Designing a minibinder for a YbaB/EbfC family protein

The target is a bacterial nucleoid-associated protein of the YbaB/EbfC family.

Target sequence: MFGKMKDLYDFQKKAREIQKQLRAEIIEKKVGAVKVIINGEQKIQSVEIDPEMIDLDKISELEGDVKSAVEQAVAESQKIAGDKMKDITGGLGLPGM

Starting binder sequence: QFLFSSNKFRVRIALKLLKYFHKYYKKQIKKYRKQGKKDKEGRRELKEEFKTFLKFIRKILNQ

Computed backbone of the complex, before any changes:
Amino acid sequence: MFGKMKDLYDFQKKAREIQKQLRAEIIEKKVGAVKVIINGEQKIQSVEIDPEMIDLDKISELEGDVKSAVEQAVAESQKIAGDKMKDITGGLGLPGM
Amino acid sequence: QFLFSSNKFRVRIALKLLKYFHKYYKKQIKKYRKQGKKDKEGRRELKEEFKTFLKFIRKILNQ
């Protein structure tokens, strides 16, 4: 009972710390005129679009750049979150977690 | 995936609005040509409208 409850408490404490670290992680992706900044919880912090880099005859390229920048940022955020969760479960020695 | 759903909705709206502006731009350029306005002058005026439009797009995406 004692050892098992302490292990669960330590896991919850580490998980909360990882969540705080993810919120503080900043992921920046730049595609063409678009710069997307999200955090490790995939919350958009800002999207910047430089109008001077945009040819209005080719606005379809801007559409693709927005989509690509967001997709790349989300993919990196998912990798960082996954890597940090592996560290937590591996550090506790809990197989299958 | 579930964590992307809120961002996906805002991105979809932003992309639809960009397509709308693109159609508006093409229509306005044709209108200016019929009025005898030079393409460089029409594009400059529409670029200023686009800058204002982009502020609106960024507000949607940055919520």

The 63-residue starting design rests two helices on the target. The first runs along the target helix bearing Ile59, Glu63, Val66 and Val70, while the second follows the target's Val47 to Ile49 strand and the turn beyond it. All structures and binding effects described here are computed, and none is measured. Each design makes substitutions in the template, meaning the best binder so far.

1. Problem: Does Leu54Glu leave predicted binding unchanged? Solution: No, it drops sharply. Leu54, in the binder's second helix, sits against target Ile49 and Pro51, and the glutamate version finds no reliable placement. Pressing a charge onto this nonpolar patch probably costs hydration with nothing in return. The template stays.

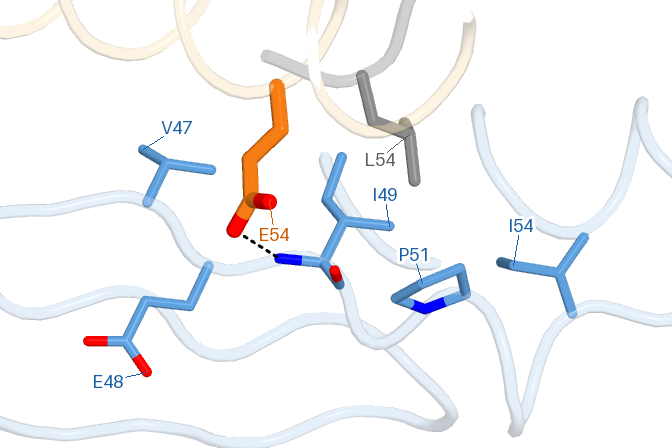
Leu54Glu near target Ile49 and Pro51, with the old side chain gray, the new one orange and target residues blue. Dashes in these pictures mark polar contacts in a single prediction; the description keeps to bonds found in a majority of the models.

2. Problem: If the binder carries His22Arg and Glu45Lys, is it predicted to bind more strongly? Solution: Yes, and this becomes the template. In the first helix, Arg22 keeps histidine's contact with target Ile59, reaches Ser60 and forms a salt bridge with Glu63, which binder Lys19 releases. Position 45 has no lasting target contact either way. The salt bridge is a plausible cause, but neither substitution is tested alone.

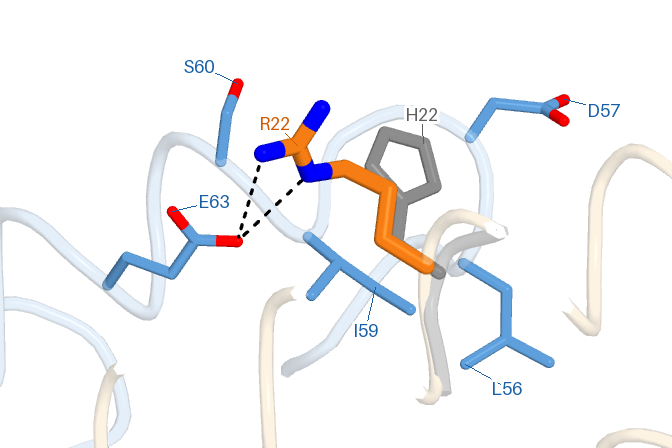
His22Arg beside target Ile59, Ser60 and Glu63.

3. Problem: Compared with the template, does Leu15Met improve modelled binding? Solution: No, it declines. Leu15, in the first helix, lies against target Glu63 and Val66, whereas methionine meets Lys67 instead. Binder Phe2 and Lys19 gain contacts, yet the design is dropped. Branched leucine may fit this surface better than flexible methionine.

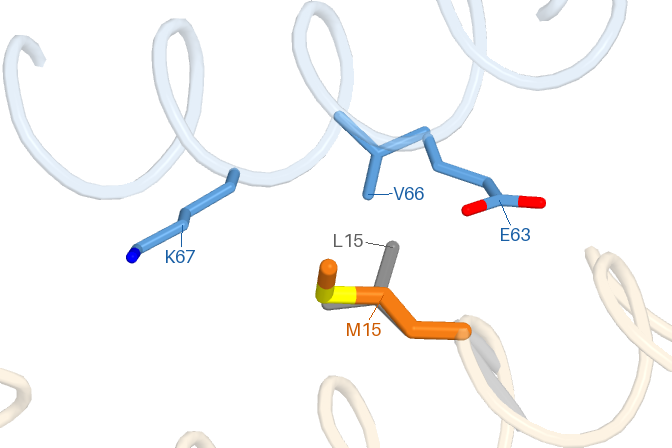
Leu15Met beside target Glu63, Val66 and Lys67.

4. Problem: Do Asn7Phe and Arg58Phe leave computed binding unchanged? Solution: No, it goes down. Phe7, early in the first helix, touches target Ile44, Val47 and Val70 but cannot make asparagine's hydrogen bond to the target's Gln42 backbone. Binder Val11 also loses target Val70. Position 58 only grazes the target strand before and after. Either substitution could be responsible, and neither is kept.

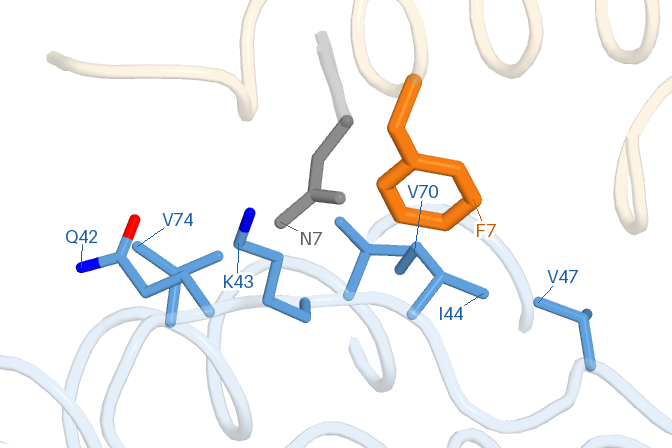
Asn7Phe among target Gln42, Ile44, Val47 and Val70.

5. Problem: Would Arg58Lys strengthen predicted binding? Solution: No, it stays about the same. Arg58, in the second helix, skims target Val47, Glu48 and Ile49, while lysine settles against Ile49. Both are long and positive, which may make them interchangeable here. The template keeps arginine.

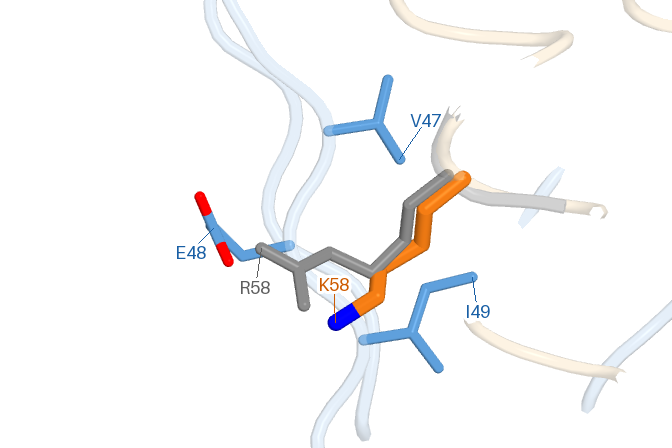
Arg58Lys beside target Val47, Glu48 and Ile49.

6. Problem: Does the version with Arg58Lys and Leu61Gln improve on the template's modelled binding? Solution: No, it declines steeply, with no dependable pose. Since Arg58Lys alone makes little difference, the loss points to Leu61Gln. Leu61, late in the second helix, covers target Val47, a nonpolar neighbour that probably suits a polar amide poorly. The template stands.

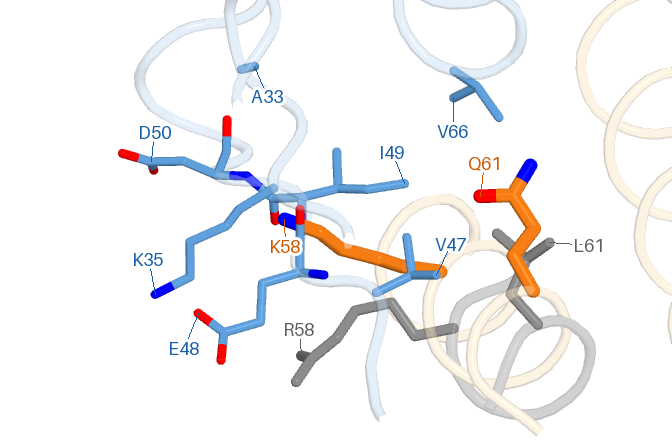
Arg58Lys and Leu61Gln, overlaid on the template's pose, near target Val47, Ile49 and Val66.

7. Problem: Do Leu18Lys and Asn62Trp leave predicted binding where it is? Solution: No, it falls a long way, and the pair is discarded. In the template, first-helix Leu18 contacts target Leu62 and Glu63, while Asn62, in the binder's tail, touches target Ser46 and hydrogen-bonds to the Val47 backbone. The variant has no trustworthy pose. A buried charge, an oversized ring or both could be the cause.

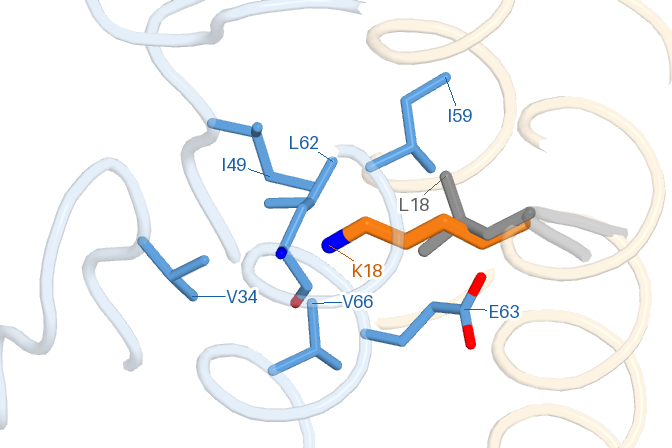
Leu18Lys, overlaid on the template's pose, near target Leu62, Glu63 and Val66.

8. Problem: If the binder carries Asn62Ser, is stronger binding expected? Solution: Yes, and it becomes the template. Serine gives up asparagine's contacts and only brushes target Ile44 through Val47. However, binder Arg58 now hydrogen-bonds to the target's Val47 backbone, binder Leu61 reaches target Val66, and binder Leu15 adds target Lys67. The smaller side chain may let the rest of the binder seat better.

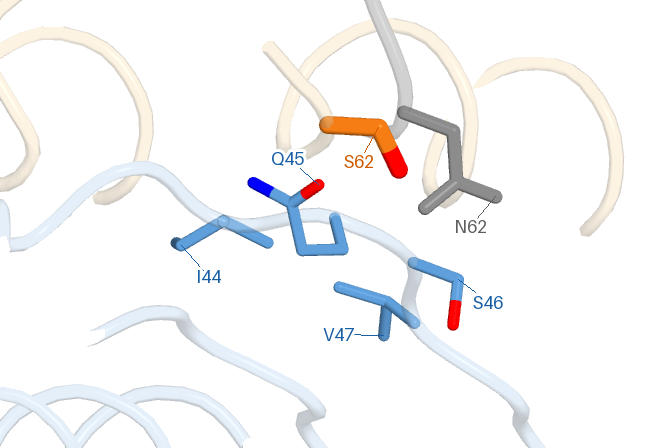
Asn62Ser along target Ile44, Gln45, Ser46 and Val47.

9. Problem: Do Leu15Val and Phe50Trp improve computed binding? Solution: No, it declines, so the template stays. The shorter Val15 retains target Glu63 but loses Val66 and Lys67. In the second helix, Trp50 keeps target Ile54 and Ile59, trades Leu56 for Pro51 and Leu62, and hydrogen-bonds to the Pro51 backbone. Binder Lys47 loses its own bond to that backbone and its contact with target Leu56. Tryptophan may simply displace a neighbour, though the two effects cannot be separated.

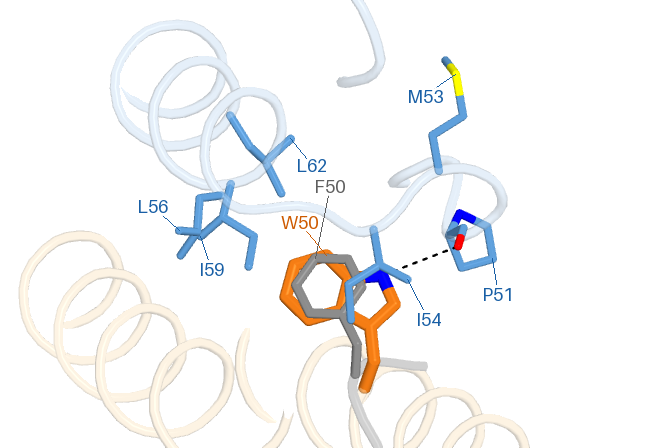
Phe50Trp among target Pro51, Ile54, Leu56, Ile59 and Leu62.

10. Problem: Is predicted binding unchanged by Arg22Tyr and Phe50Tyr? Solution: No, it drops heavily, and no convincing pose emerges. Tyr22 cannot reproduce the salt bridge to target Glu63, and Tyr50 brings a hydroxyl to the greasy patch of target Ile54, Leu56 and Ile59. Either might be costly, and neither is retained.

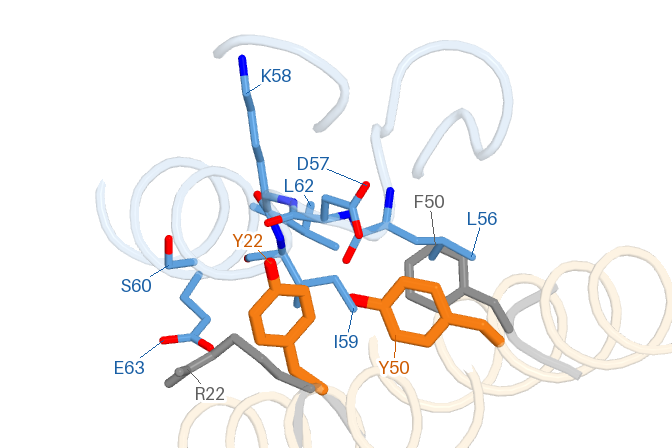
Phe50Tyr and Arg22Tyr, overlaid on the template's pose, near target Leu56, Ile59 and Glu63.

11. Problem: Would Lys47Tyr and Leu54Tyr make modelled binding stronger? Solution: No, it weakens greatly, leaving the template in place. Second-helix Lys47 hydrogen-bonds to the backbone of target Pro51 and touches Leu56, while binder Leu54 covers target Ile49 and Pro51. The variant cannot be placed reliably, perhaps because one or both rings crowd this turn.

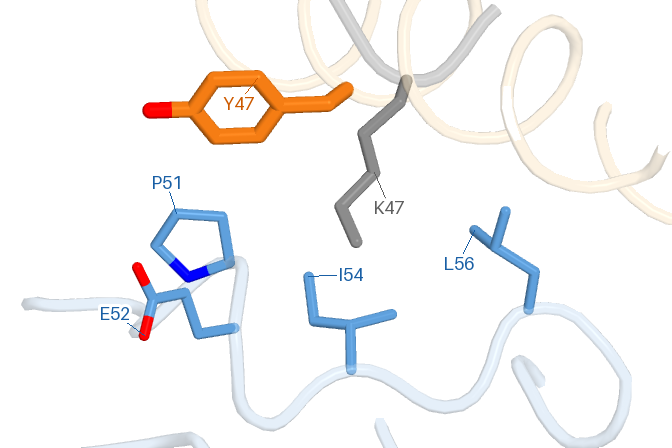
Lys47Tyr near target Pro51, Ile54 and Leu56.

12. Problem: Compared with the template, do Leu15Gln and Ser62Asp improve predicted binding? Solution: No, it declines sharply, and both are dropped. Gln15 hydrogen-bonds to the target's Glu63 backbone and keeps Lys67 but loses Val66. Asp62 rests on target Ser46, while binder Gln63 loses its hold on target Lys43 and Ile44. Lost nonpolar packing and a loosened tail may both contribute.

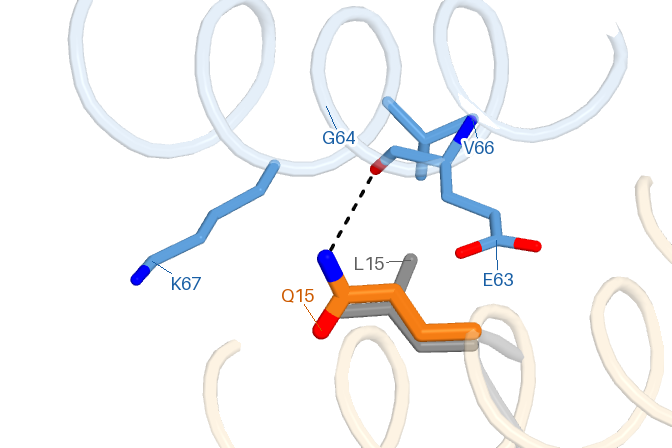
Leu15Gln beside target Glu63, Val66 and Lys67.

13. Problem: Do Asn7Leu and Tyr25Arg leave computed binding unchanged? Solution: No, it goes far down, and the template stays. Leu7 touches target Ile44 and Val70 but forfeits the bond to the Gln42 backbone. First-helix Arg25 keeps tyrosine's contacts with target Leu56 and Asp57, bonding to the Leu56 backbone and forming a salt bridge with Asp57. Binder Leu15, Leu61 and Gln63 all lose contacts. As in design 4, a loss accompanies replacing Asn7, which suggests its hydrogen bond matters without proving it.

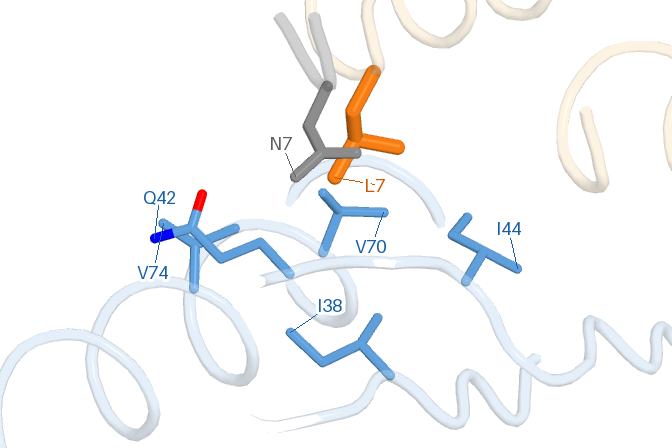
Asn7Leu among target Gln42, Ile44 and Val70.

14. Problem: If the binder carries Ile57Val and Leu61Tyr, does expected binding strengthen? Solution: No, it weakens severely, with no credible pose, and the pair is set aside. Second-helix Ile57 only grazes target Ile49, whereas binder Leu61 sits against target Val47 and Val66. A large, partly polar ring there seems the likelier problem, but shortening position 57 could also count.

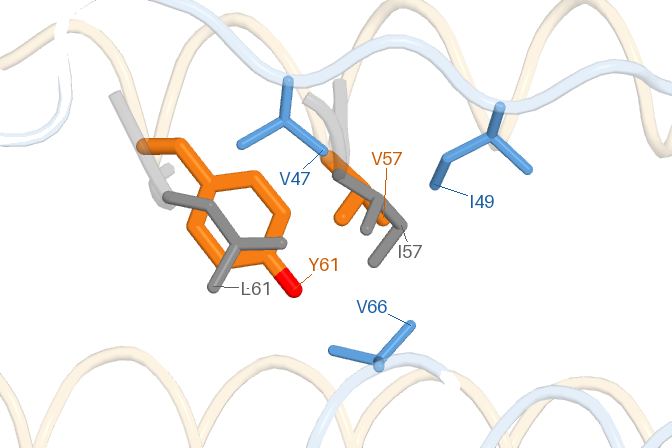
Leu61Tyr and Ile57Val, overlaid on the template's pose, near target Val47, Ile49 and Val66.

15. Problem: Does Val11Thr improve modelled binding? Solution: No, it is on a par, and valine stays. First-helix Val11 contacts target Lys67 and Val70, which the similarly shaped threonine only brushes. Binder Ser62 gains a bond to the target's Val47 backbone, while binder Leu61 loses target Val66. These shifts may roughly cancel.

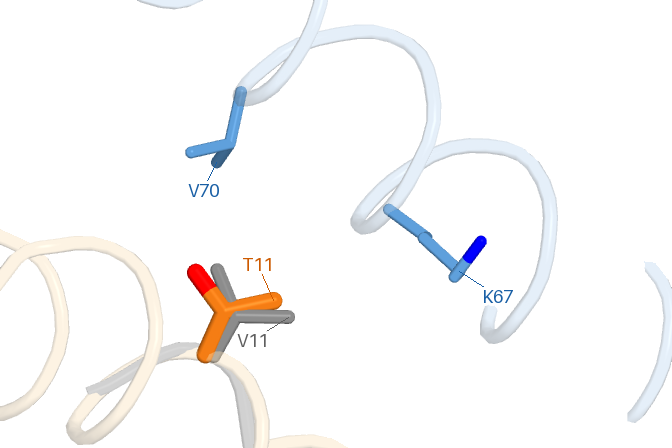
Val11Thr beside target Lys67 and Val70.

16. Problem: Does Arg43Asn leave predicted binding unchanged? Solution: Yes, essentially, and the template keeps arginine. Second-helix Arg43 forms a salt bridge with target Asp57, while asparagine makes no persistent contact. The bridge may be worth little because water competes for charges at an interface's edge.

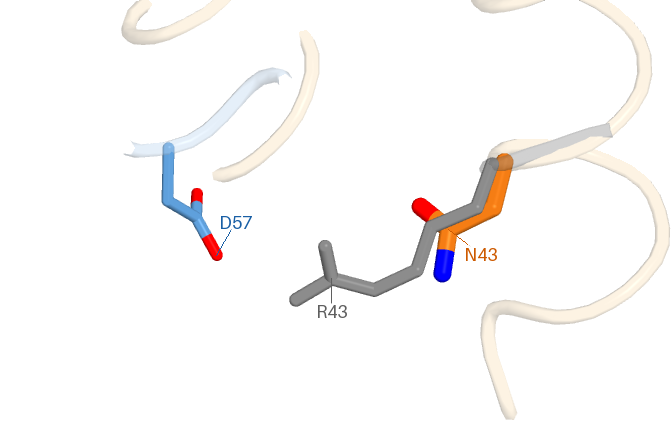
Arg43Asn near target Asp57.

17. Problem: Would Lys47Arg and Arg58Glu strengthen computed binding? Solution: Yes, and this becomes the template. Arg47 keeps target Leu56 and hydrogen-bonds to the backbones of both Pro51 and Ile54, where lysine bonds only to Pro51. Glu58 lies along target Val47, Glu48 and Ile49, bonding to the Ile49 backbone instead of Val47's. Arginine's several donors suit backbone carbonyls, and glutamate can accept a bond from a backbone amide. Either or both may explain the gain.

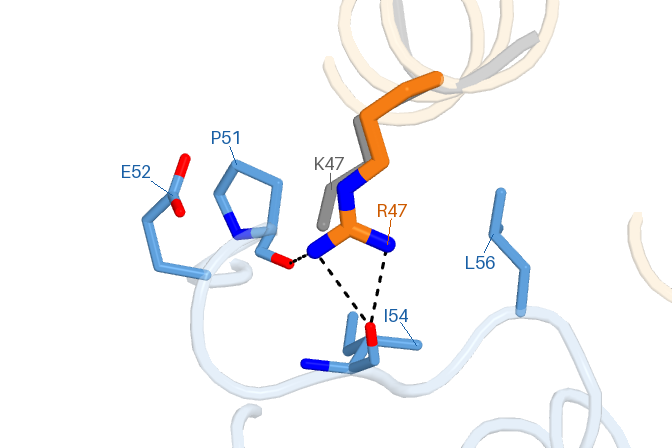
Lys47Arg beside target Pro51, Ile54 and Leu56.

Design 17 is the best overall, carrying His22Arg, Glu45Lys, Lys47Arg, Arg58Glu and Asn62Ser. It is predicted to bind far better than the starting design, with a confidently modelled interface.

Final binder sequence: QFLFSSNKFRVRIALKLLKYFRKYYKKQIKKYRKQGKKDKEGRRKLREEFKTFLKFIEKILSQ

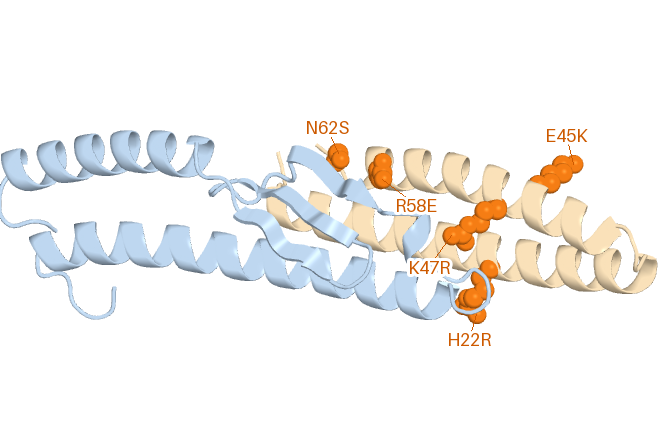
The final complex, with the target pale blue, the binder pale orange and side chains that differ from the start shown as orange spheres.

The predictions favor a nonpolar core: binder Leu15 and Leu18 against the target helix around Leu62 and Val66, binder Phe50 against target Ile54, Leu56 and Ile59, and binder Leu54 and Leu61 on target Ile49, Pro51 and Val47. The clearest evidence is for leucine at binder positions 15, 54 and 61, while positions 18 and 50 change only in pairs.

Around this core, the predictions favor polar groups that meet the target's backbone: binder Asn7 at Gln42, binder Arg47 at Pro51 and Ile54, and binder Glu58 at Ile49. They also favor binder Arg22 facing target Glu63. Support for these likewise comes from paired substitutions, whereas the small serine at binder position 62 helps on its own and finally bonds to the target's Val47 backbone. Binder positions 11 and 43 tolerate the changes tried. The models suggest avoiding charges, polar side chains and bulkier rings in the core, and not assuming that an added contact or salt bridge means tighter binding.